# Side-chain changes in a nanobody directed at PutA

A helical leucine, set between a valine and an alanine, marks the site studied here on the bifunctional PutA protein of Gammaproteobacteria. The binder is a 117-residue nanobody. All structures and outcomes are computed by a predictive model, and none is measured.

Target sequence: MLCLADDENDLLIQLAAVLAVGSSAVWPETDISKPLRARLPKDVQARIKLIPDWTKDEVIFDAVLHHGDSDQLRAICQQIAQRSGAIVGVNGLSHGETNVPLERLVIERALSVNTAAAGGNASLMTIG

Starting nanobody: EVQLVESGGGLVQTGGSLRLSCTASGSISSFIYMGWYRQVPGTQYELVAGIFSDGLTLYEDSVKGRFTISRDNAKNTLYLQMNSLKPEDTGMYYCAGVSLSAGGLSWGQGTQVTVSS

Computed backbone of the complex, before any changes:
């Protein structure tokens, strides 16, 4: 999952959500993300991929988490819409927000890993 | 897969304290991450607190200084000490654990916390 944020706390909130749905994080390489990843345990570092430019088509992710303002989110949605391949969901959060849409991330991960009618993972989507 | 079971929830008055426990059916020593999440019905899940394998902790801003996450690998248990409870802390509290060794993600079934005014 692509993780876009301007500070360490928002990156950690996103990471906690990514791990909680059994996924891995893709972090753009920045002066914030590089030293933060290096401070995390090596086992956690294995679940975080640093990348120089997430806009390149060879960068693969199944969903986007974004902490920031609505103008930043709109720009990210436009960049995602211009990518070739399958459409990726963008989940926008306000700075410091902890209400991460875990149920949506589970759905997006299941669709990415299993594109056929894989009912097993889709069962987490059953009506409450 | 390791199963997680939460306990210690209940009804408490504002300003009160609760200690939640998340007991694992197996070893948690290989878990790279464990966390507490809460949900009020009809809302999204909220991160409350997390702990990484080296002891690094993460807290939601509204609980900092009031809640403490900890883990006891010998007892295979994750804890959440909740002090100075407020009505907005009301919700269903879930424990999650992530292990690399089994590709494992485990979620508990939740324990209800209700804080009355």
């Amino acid at each position: 999952m692509l993780c876009l944020a301007d500070d360490e706390n928002d990156l950690l909130i996103q990471l906690a959500a990514v791990l909680a749905v059994g996924s891995s994080a893709v972090w753009p390489e920045t002066d914030i993300s590089k030293p933060l990843r290096a401070r995390l345990p090596k086992d956690v570092q294995a679940r975080i991929k640093l990348i120089p430019d997430w806009t390149k088509d060879e960068v693969i992710f199944d969903a986007v988490l974004h902490h920031g303002d609505s103008d930043q989110l709109r720009a990210i949605c436009q960049q995602i819409a211009q990518r070739s391949g399958a459409i990726v969901g963008v989940n926008g959060l306000s700075h410091g927000e902890t209400n991460v849409p875990l149920e949506r991330l589970v759905i997006e991960r299941a669709l990415s890993v299993n594109t056929a009618a894989a009912g097993g993972n889709a069962s987490l989507m059953t009506i409450g | 897969e390791v199963q997680l079971v939460e306990s210690g929830g209940g009804l408490v008055q504002t300003g009160g304290s609760l200690r939640l426990s998340c007991t694992a059916s197996g070893s948690i020593s290989s878990f790279i991450y464990m966390g507490w999440y809460r949900q009020v019905p009809g809302t999204q899940y909220e991160l409350v607190a997390g702990i990484f394998s080296d002891g690094l902790t993460l807290y939601e801003d509204s609980v900092k200084g009031r809640f403490t996450i900890s883990r006891d690998n010998a007892k295979n248990t994750l804890y959440l000490q909740m002090n100075s409870l407020k009505p907005e802390d009301t919700g269903m509290y879930y424990c999650a654990g992530v292990s690399l060794s089994a590709g494992g993600l485990s979620w508990g079934q939740g324990t209800q916390v209700t804080v009355s005014s």

Numbering is sequential along each chain rather than by an antibody scheme. Each variant is built on the running best, initially the starting nanobody, and compared with it. Changed residues always belong to the binder.

## 1. Positions 53 and 100

With asparagine in place of Ser53 and tyrosine in place of Leu100, predicted affinity stands far below that of the running best. Ser53 in CDR2 grazes target Pro41 and Asp43, and Leu100 in CDR3 rests against Asp43. Both replacements are larger and may crowd this area, but the variant has no reliable pose to show it.

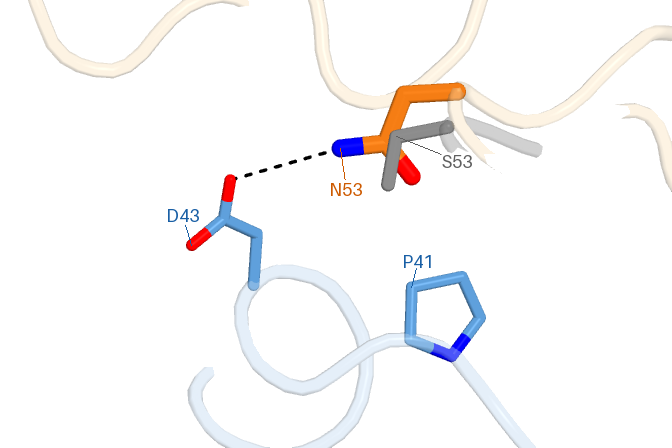
Asparagine in place of Ser53 near target Pro41 and Asp43, with the old side chain gray, the new one orange and the target blue. Only one of the repeated predictions is pictured each time, with dashes for its possible hydrogen bonds; some don't hold up in repeat predictions, and the text doesn't count them.

## 2. Positions 32 and 33

Proline in place of Ile32 and arginine in place of Tyr33 are expected to weaken the complex greatly. The original CDR1 residues contact target Asp43 and the Ala16–Leu19 patch, respectively. The new binding mode is uncertain, though arginine would bring charge to a nonpolar surface and proline could distort the loop.

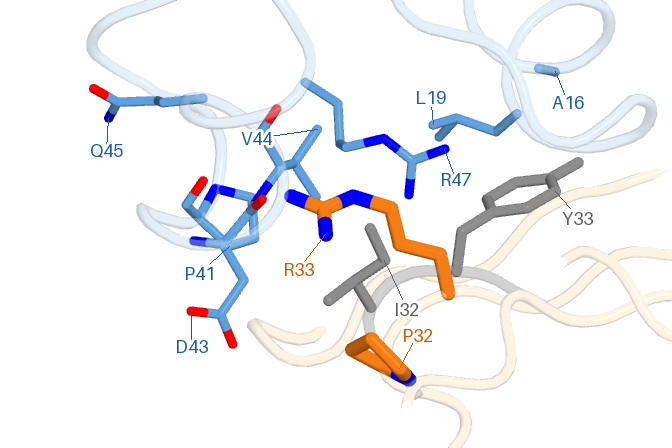
Proline in place of Ile32 and arginine in place of Tyr33, laid onto the earlier pose near target Ala16, Leu19 and Asp43.

## 3. Positions 53 and 100

The modelled effect of valine in place of Ser53 and proline in place of Leu100 is detrimental. Both original residues lie by target Asp43. Valine removes a hydroxyl and proline restricts the backbone, but without a dependable pose neither can be singled out.

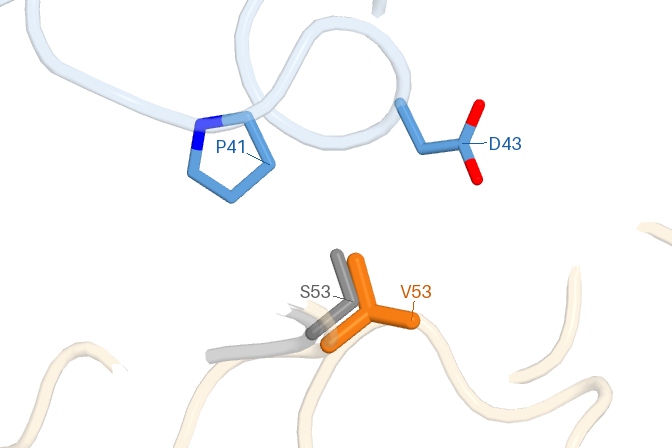
Valine in place of Ser53 beside target Pro41 and Asp43.

## 4. Positions 52 and 59

For isoleucine in place of Phe52 and phenylalanine in place of Tyr59, the prediction is much worse binding. Phe52 in CDR2 lies against target Leu15 and Val44, whereas Tyr59 makes no consistent contact. The model cannot place the variant with confidence; isoleucine may fill that hydrophobic space less well than a ring.

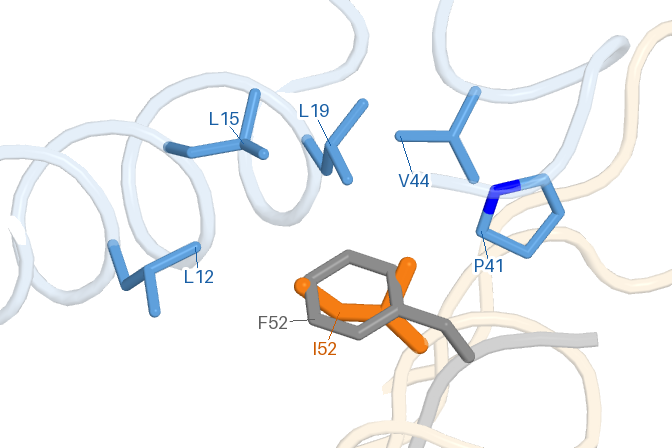
Isoleucine in place of Phe52 among target Leu12, Leu15, Leu19, Pro41 and Val44.

## 5. Positions 54 and 98

With asparagine in place of Asp54 and alanine in place of Val98, affinity is predicted to increase greatly. Asn54 in CDR2 keeps the contact with target Pro41 and adds a hydrogen bond to the backbone of target Arg39. Its amide can donate a hydrogen bond, unlike a charged aspartate, which may explain part of the gain. Ala98 in CDR3 still reaches target Leu19.

Elsewhere, binder Ile32 gains contact with target Leu19 and binder Phe52 with target Leu40, while framework Tyr37 loses its contacts. Both changes are carried forward.

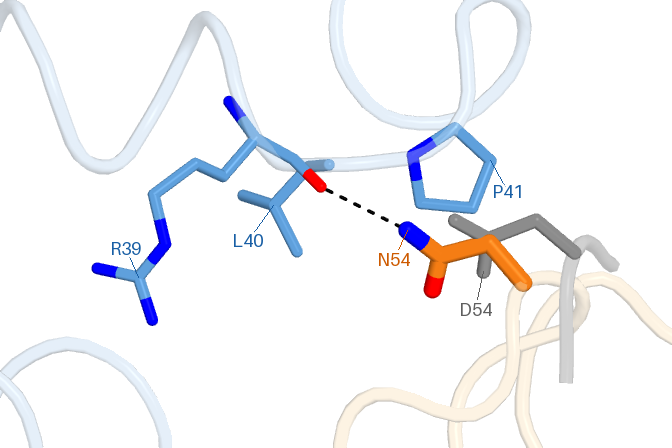
Asparagine in place of Asp54 beside target Arg39, Leu40 and Pro41.

## 6. Positions 98 and 104

After phenylalanine in place of Ala98 and serine in place of Gly104, computed affinity falls far below that of the running best. Ala98 meets target Leu19, and Gly104 skims the target from Leu19 to Gly22. No trustworthy pose emerges, but CDR3 may lack room here for added bulk.

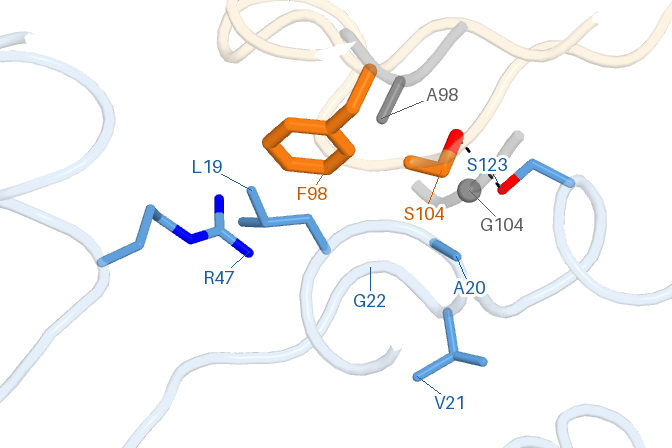
Phenylalanine in place of Ala98 and serine in place of Gly104, near target Leu19, Ala20, Val21 and Gly22.

## 7. Positions 33 and 105

Phenylalanine in place of Tyr33 and glycine in place of Leu105 are expected to weaken the complex. Phe33 keeps target Ala16 but loses Leu19. Leu105 in CDR3 has both packing and a backbone hydrogen bond with target Ala20, and glycine retains neither. Binder Tyr59 also loses a backbone hydrogen bond to target Asn9. Reduced coverage of the nonpolar helix plausibly outweighs new framework contacts.

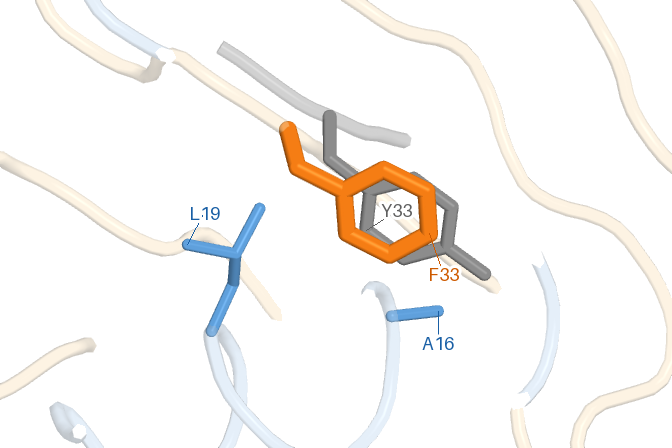
Phenylalanine in place of Tyr33 beside target Ala16 and Leu19.

## 8. Positions 56 and 58

The predicted effect of serine in place of Leu56 and arginine in place of Leu58 is strongly detrimental. Both CDR2 leucines cover target Leu12, and Leu56 also reaches target Leu40. The variant's pose is unresolved, but polar and charged groups probably suit this hydrophobic surface poorly.

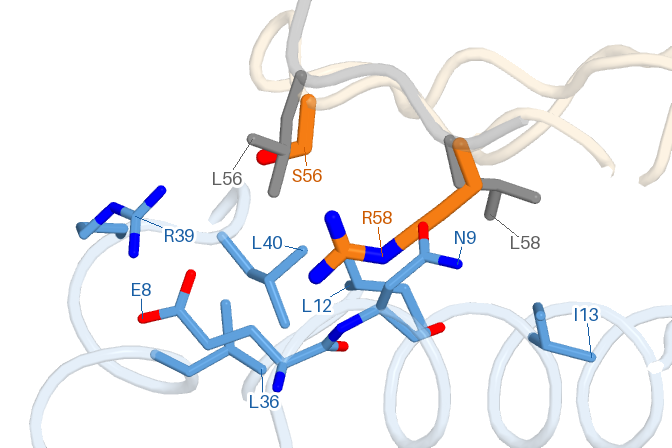
Serine in place of Leu56 and arginine in place of Leu58, laid onto the earlier pose near target Leu12, Ile13 and Leu40.

## 9. Positions 33 and 58

For alanine in place of Tyr33 and proline in place of Leu58, modelled binding is much worse. The original side chains cover target Ala16 and Leu19, and Leu12, respectively. Both replacements offer less packing surface, and proline may disturb the strand, although no credible pose is available to confirm this.

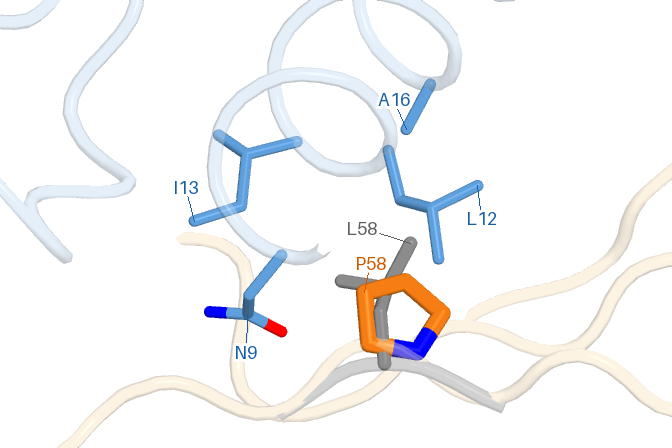
Proline in place of Leu58, laid onto the earlier pose near target Asn9, Leu12, Ile13 and Ala16.

## 10. Positions 33 and 103

With valine in place of Tyr33 and leucine in place of Gly103, affinity is expected to increase. Val33 gives up target Ala16 but keeps Leu19, so an aromatic ring appears dispensable. Gly103 in CDR3 only brushes target Val21 and Gly22, whereas Leu103 lies against target Arg109. That added surface may help offset lost contacts at binder Ile32, Ala98 and Leu105. Both changes are retained.

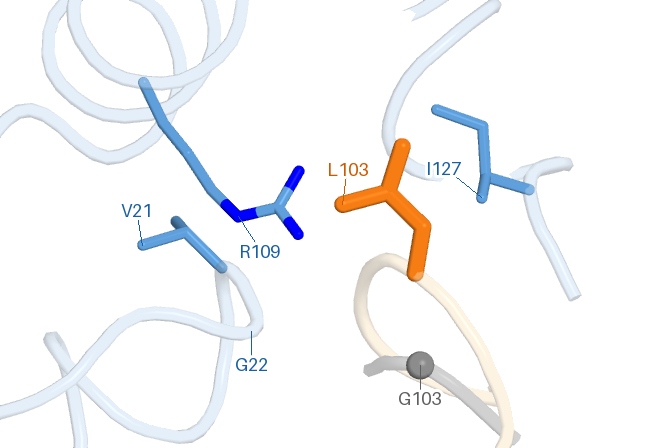
Leucine in place of Gly103 near target Val21, Gly22, Arg109 and Ile127.

## 11. Positions 52 and 102

After glycine in place of Phe52 and isoleucine in place of Ala102, predicted affinity is far below that of the running best. Phe52 now touches target Leu12, Leu15, Leu40, Pro41 and Val44, while Ala102 has no stable partner. The pose becomes uncertain, and an emptied hydrophobic pocket is the likelier cause.

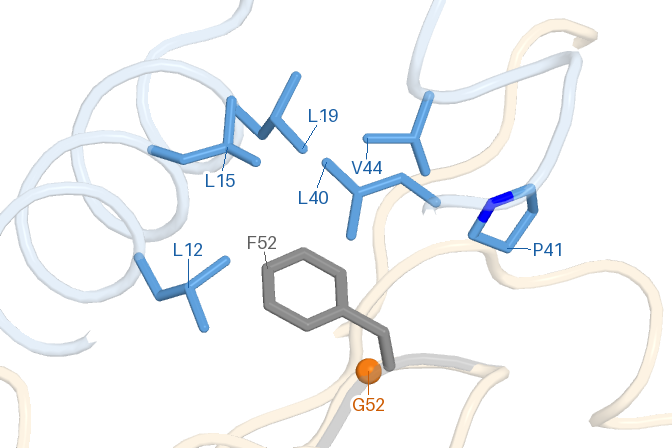
Glycine in place of Phe52 among target Leu12, Leu15, Leu19, Leu40, Pro41 and Val44.

## 12. Positions 32 and 103

Alanine in place of Ile32 and proline in place of Leu103 are expected to strengthen the complex. Ala32 reduces packing on target Leu19 to a light touch, and Pro103 leaves target Arg109 to skim Ala20 through Gly22. Meanwhile, binder Leu100 gains target Leu19 and a backbone hydrogen bond to target Arg47. The smaller residue may make room for Leu100, or proline may settle CDR3. This variant becomes the running best.

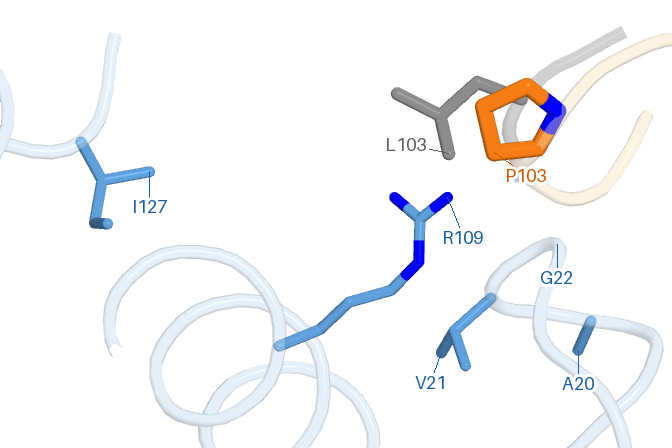
Proline in place of Leu103 near target Ala20, Val21, Gly22 and Arg109.

## 13. Positions 100 and 105

The computed effect of proline in place of Leu100 and phenylalanine in place of Leu105 is strongly detrimental. Pro100 keeps target Asp43 and Arg47 but loses Leu19, which binder Ala98 now touches. Phe105 still meets target Ala20, but binder Gly104 loses its backbone hydrogen bond to that residue. Together these shifts suggest a poorer fit of CDR3 against the helix.

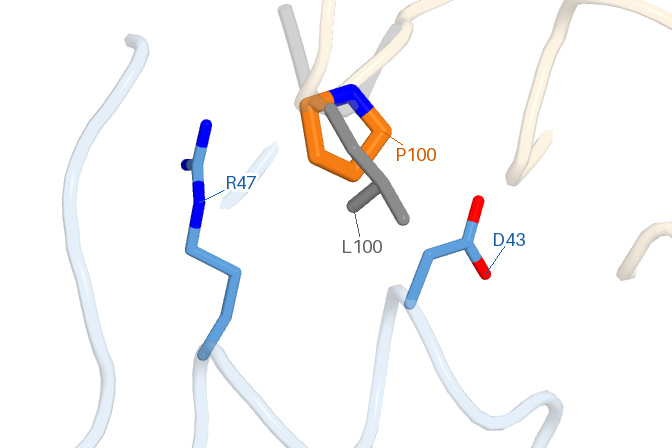
Proline in place of Leu100 beside target Asp43 and Arg47, with the old binder laid onto the new pose.

## 14. Positions 54 and 57

For threonine in place of Asn54 and proline in place of Thr57, the prediction is essentially no difference. Thr54 preserves the Pro41 contact and the hydrogen bond to the target's Arg39 backbone, suggesting that another neutral donor serves. Position 57 stays peripheral, near target Leu12. Binder Leu56 gains target Arg39 as binder Val33 loses Leu19. Neither change is kept.

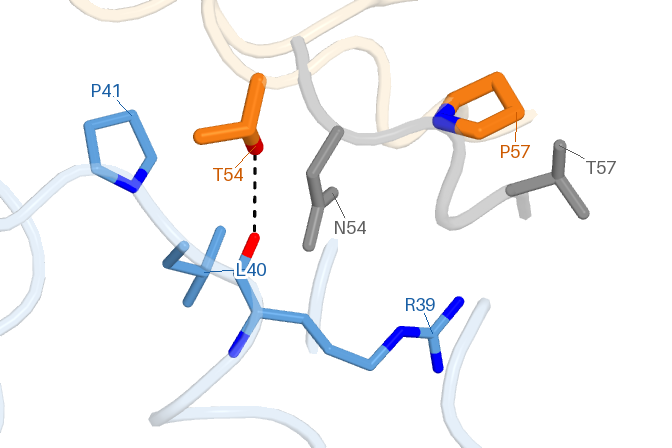
Threonine in place of Asn54 and proline in place of Thr57, with target Arg39, Leu40 and Pro41.

## 15. Positions 32 and 57

With glycine in place of Ala32 and serine in place of Thr57, affinity is expected to stay about the same. Both positions touch the target only lightly before and after, so losing a methyl group at each probably costs little. Binder Val33 gains target Ala16 and binder Ala98 gains Leu19, without evident benefit. The running best stands.

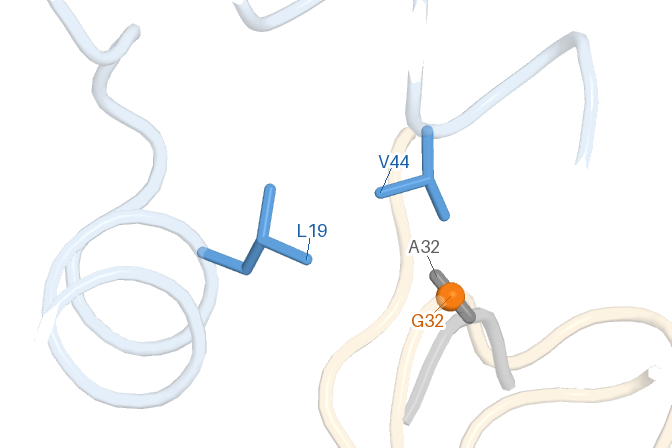
Glycine in place of Ala32 near target Leu19 and Val44.

## 16. Positions 32 and 99

After phenylalanine in place of Ala32 and isoleucine in place of Ser99, modelled affinity stands below that of the running best. Phe32 makes fuller contact with target Val44, while Ile99 loses serine's faint contact with target Leu19. These contacts do not clearly explain the decline.

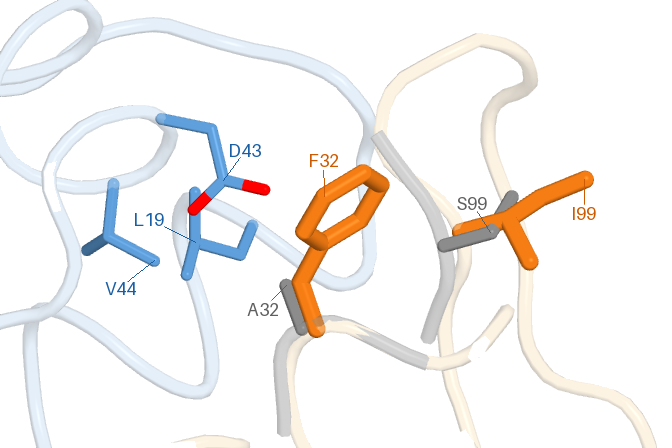
Phenylalanine in place of Ala32 and isoleucine in place of Ser99, near target Leu19, Asp43 and Val44.

## What the predictions favor

The best design is variant 12, which carries Ala32, Val33, Asn54, Ala98 and Pro103. Its interface is modelled with confidence, and its predicted binding is far better than that of the starting nanobody.

Final nanobody: EVQLVESGGGLVQTGGSLRLSCTASGSISSFAVMGWYRQVPGTQYELVAGIFSNGLTLYEDSVKGRFTISRDNAKNTLYLQMNSLKPEDTGMYYCAGASLSAPGLSWGQGTQVTVSS

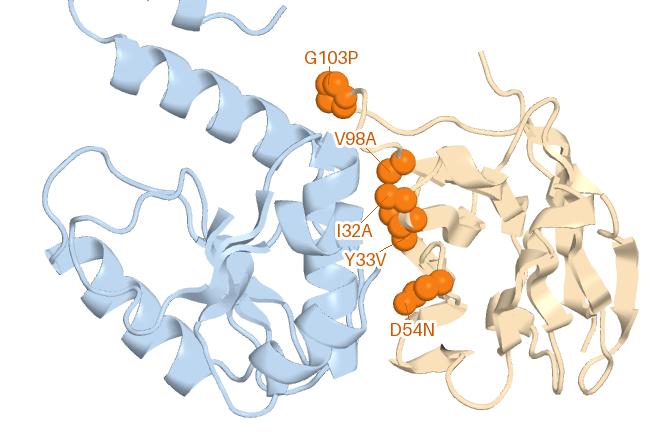
The whole final complex, with the target pale blue, the binder pale orange and side chains that differ from the start as orange spheres.

Because every variant pairs two changes, individual preferences remain inferences. The predictions favor hydrophobic coverage by CDR2, with Phe52 among target Leu12, Leu15, Leu40, Pro41 and Val44, and with Leu56 and Leu58 over target Leu12. Binder position 54 suits a neutral hydrogen-bond donor, asparagine or threonine, facing the target's Arg39 backbone.

Target Leu19 is best met by aliphatic side chains, binder Val33 and Leu100, with small residues at binder positions 32 and 98. Binder Leu105 packs against target Ala20, and backbone hydrogen bonds from binder Gly104 and Leu100 to target Ala20 and Arg47 complete the CDR3 fit.

The predictions argue against removing the ring at binder position 52, placing charged or polar groups on the hydrophobic patches, and introducing aromatic bulk at 32 or 98. Proline is accommodated at the lightly contacting positions 57 and 103, but appears only in poorer variants at 32, 58 and 100.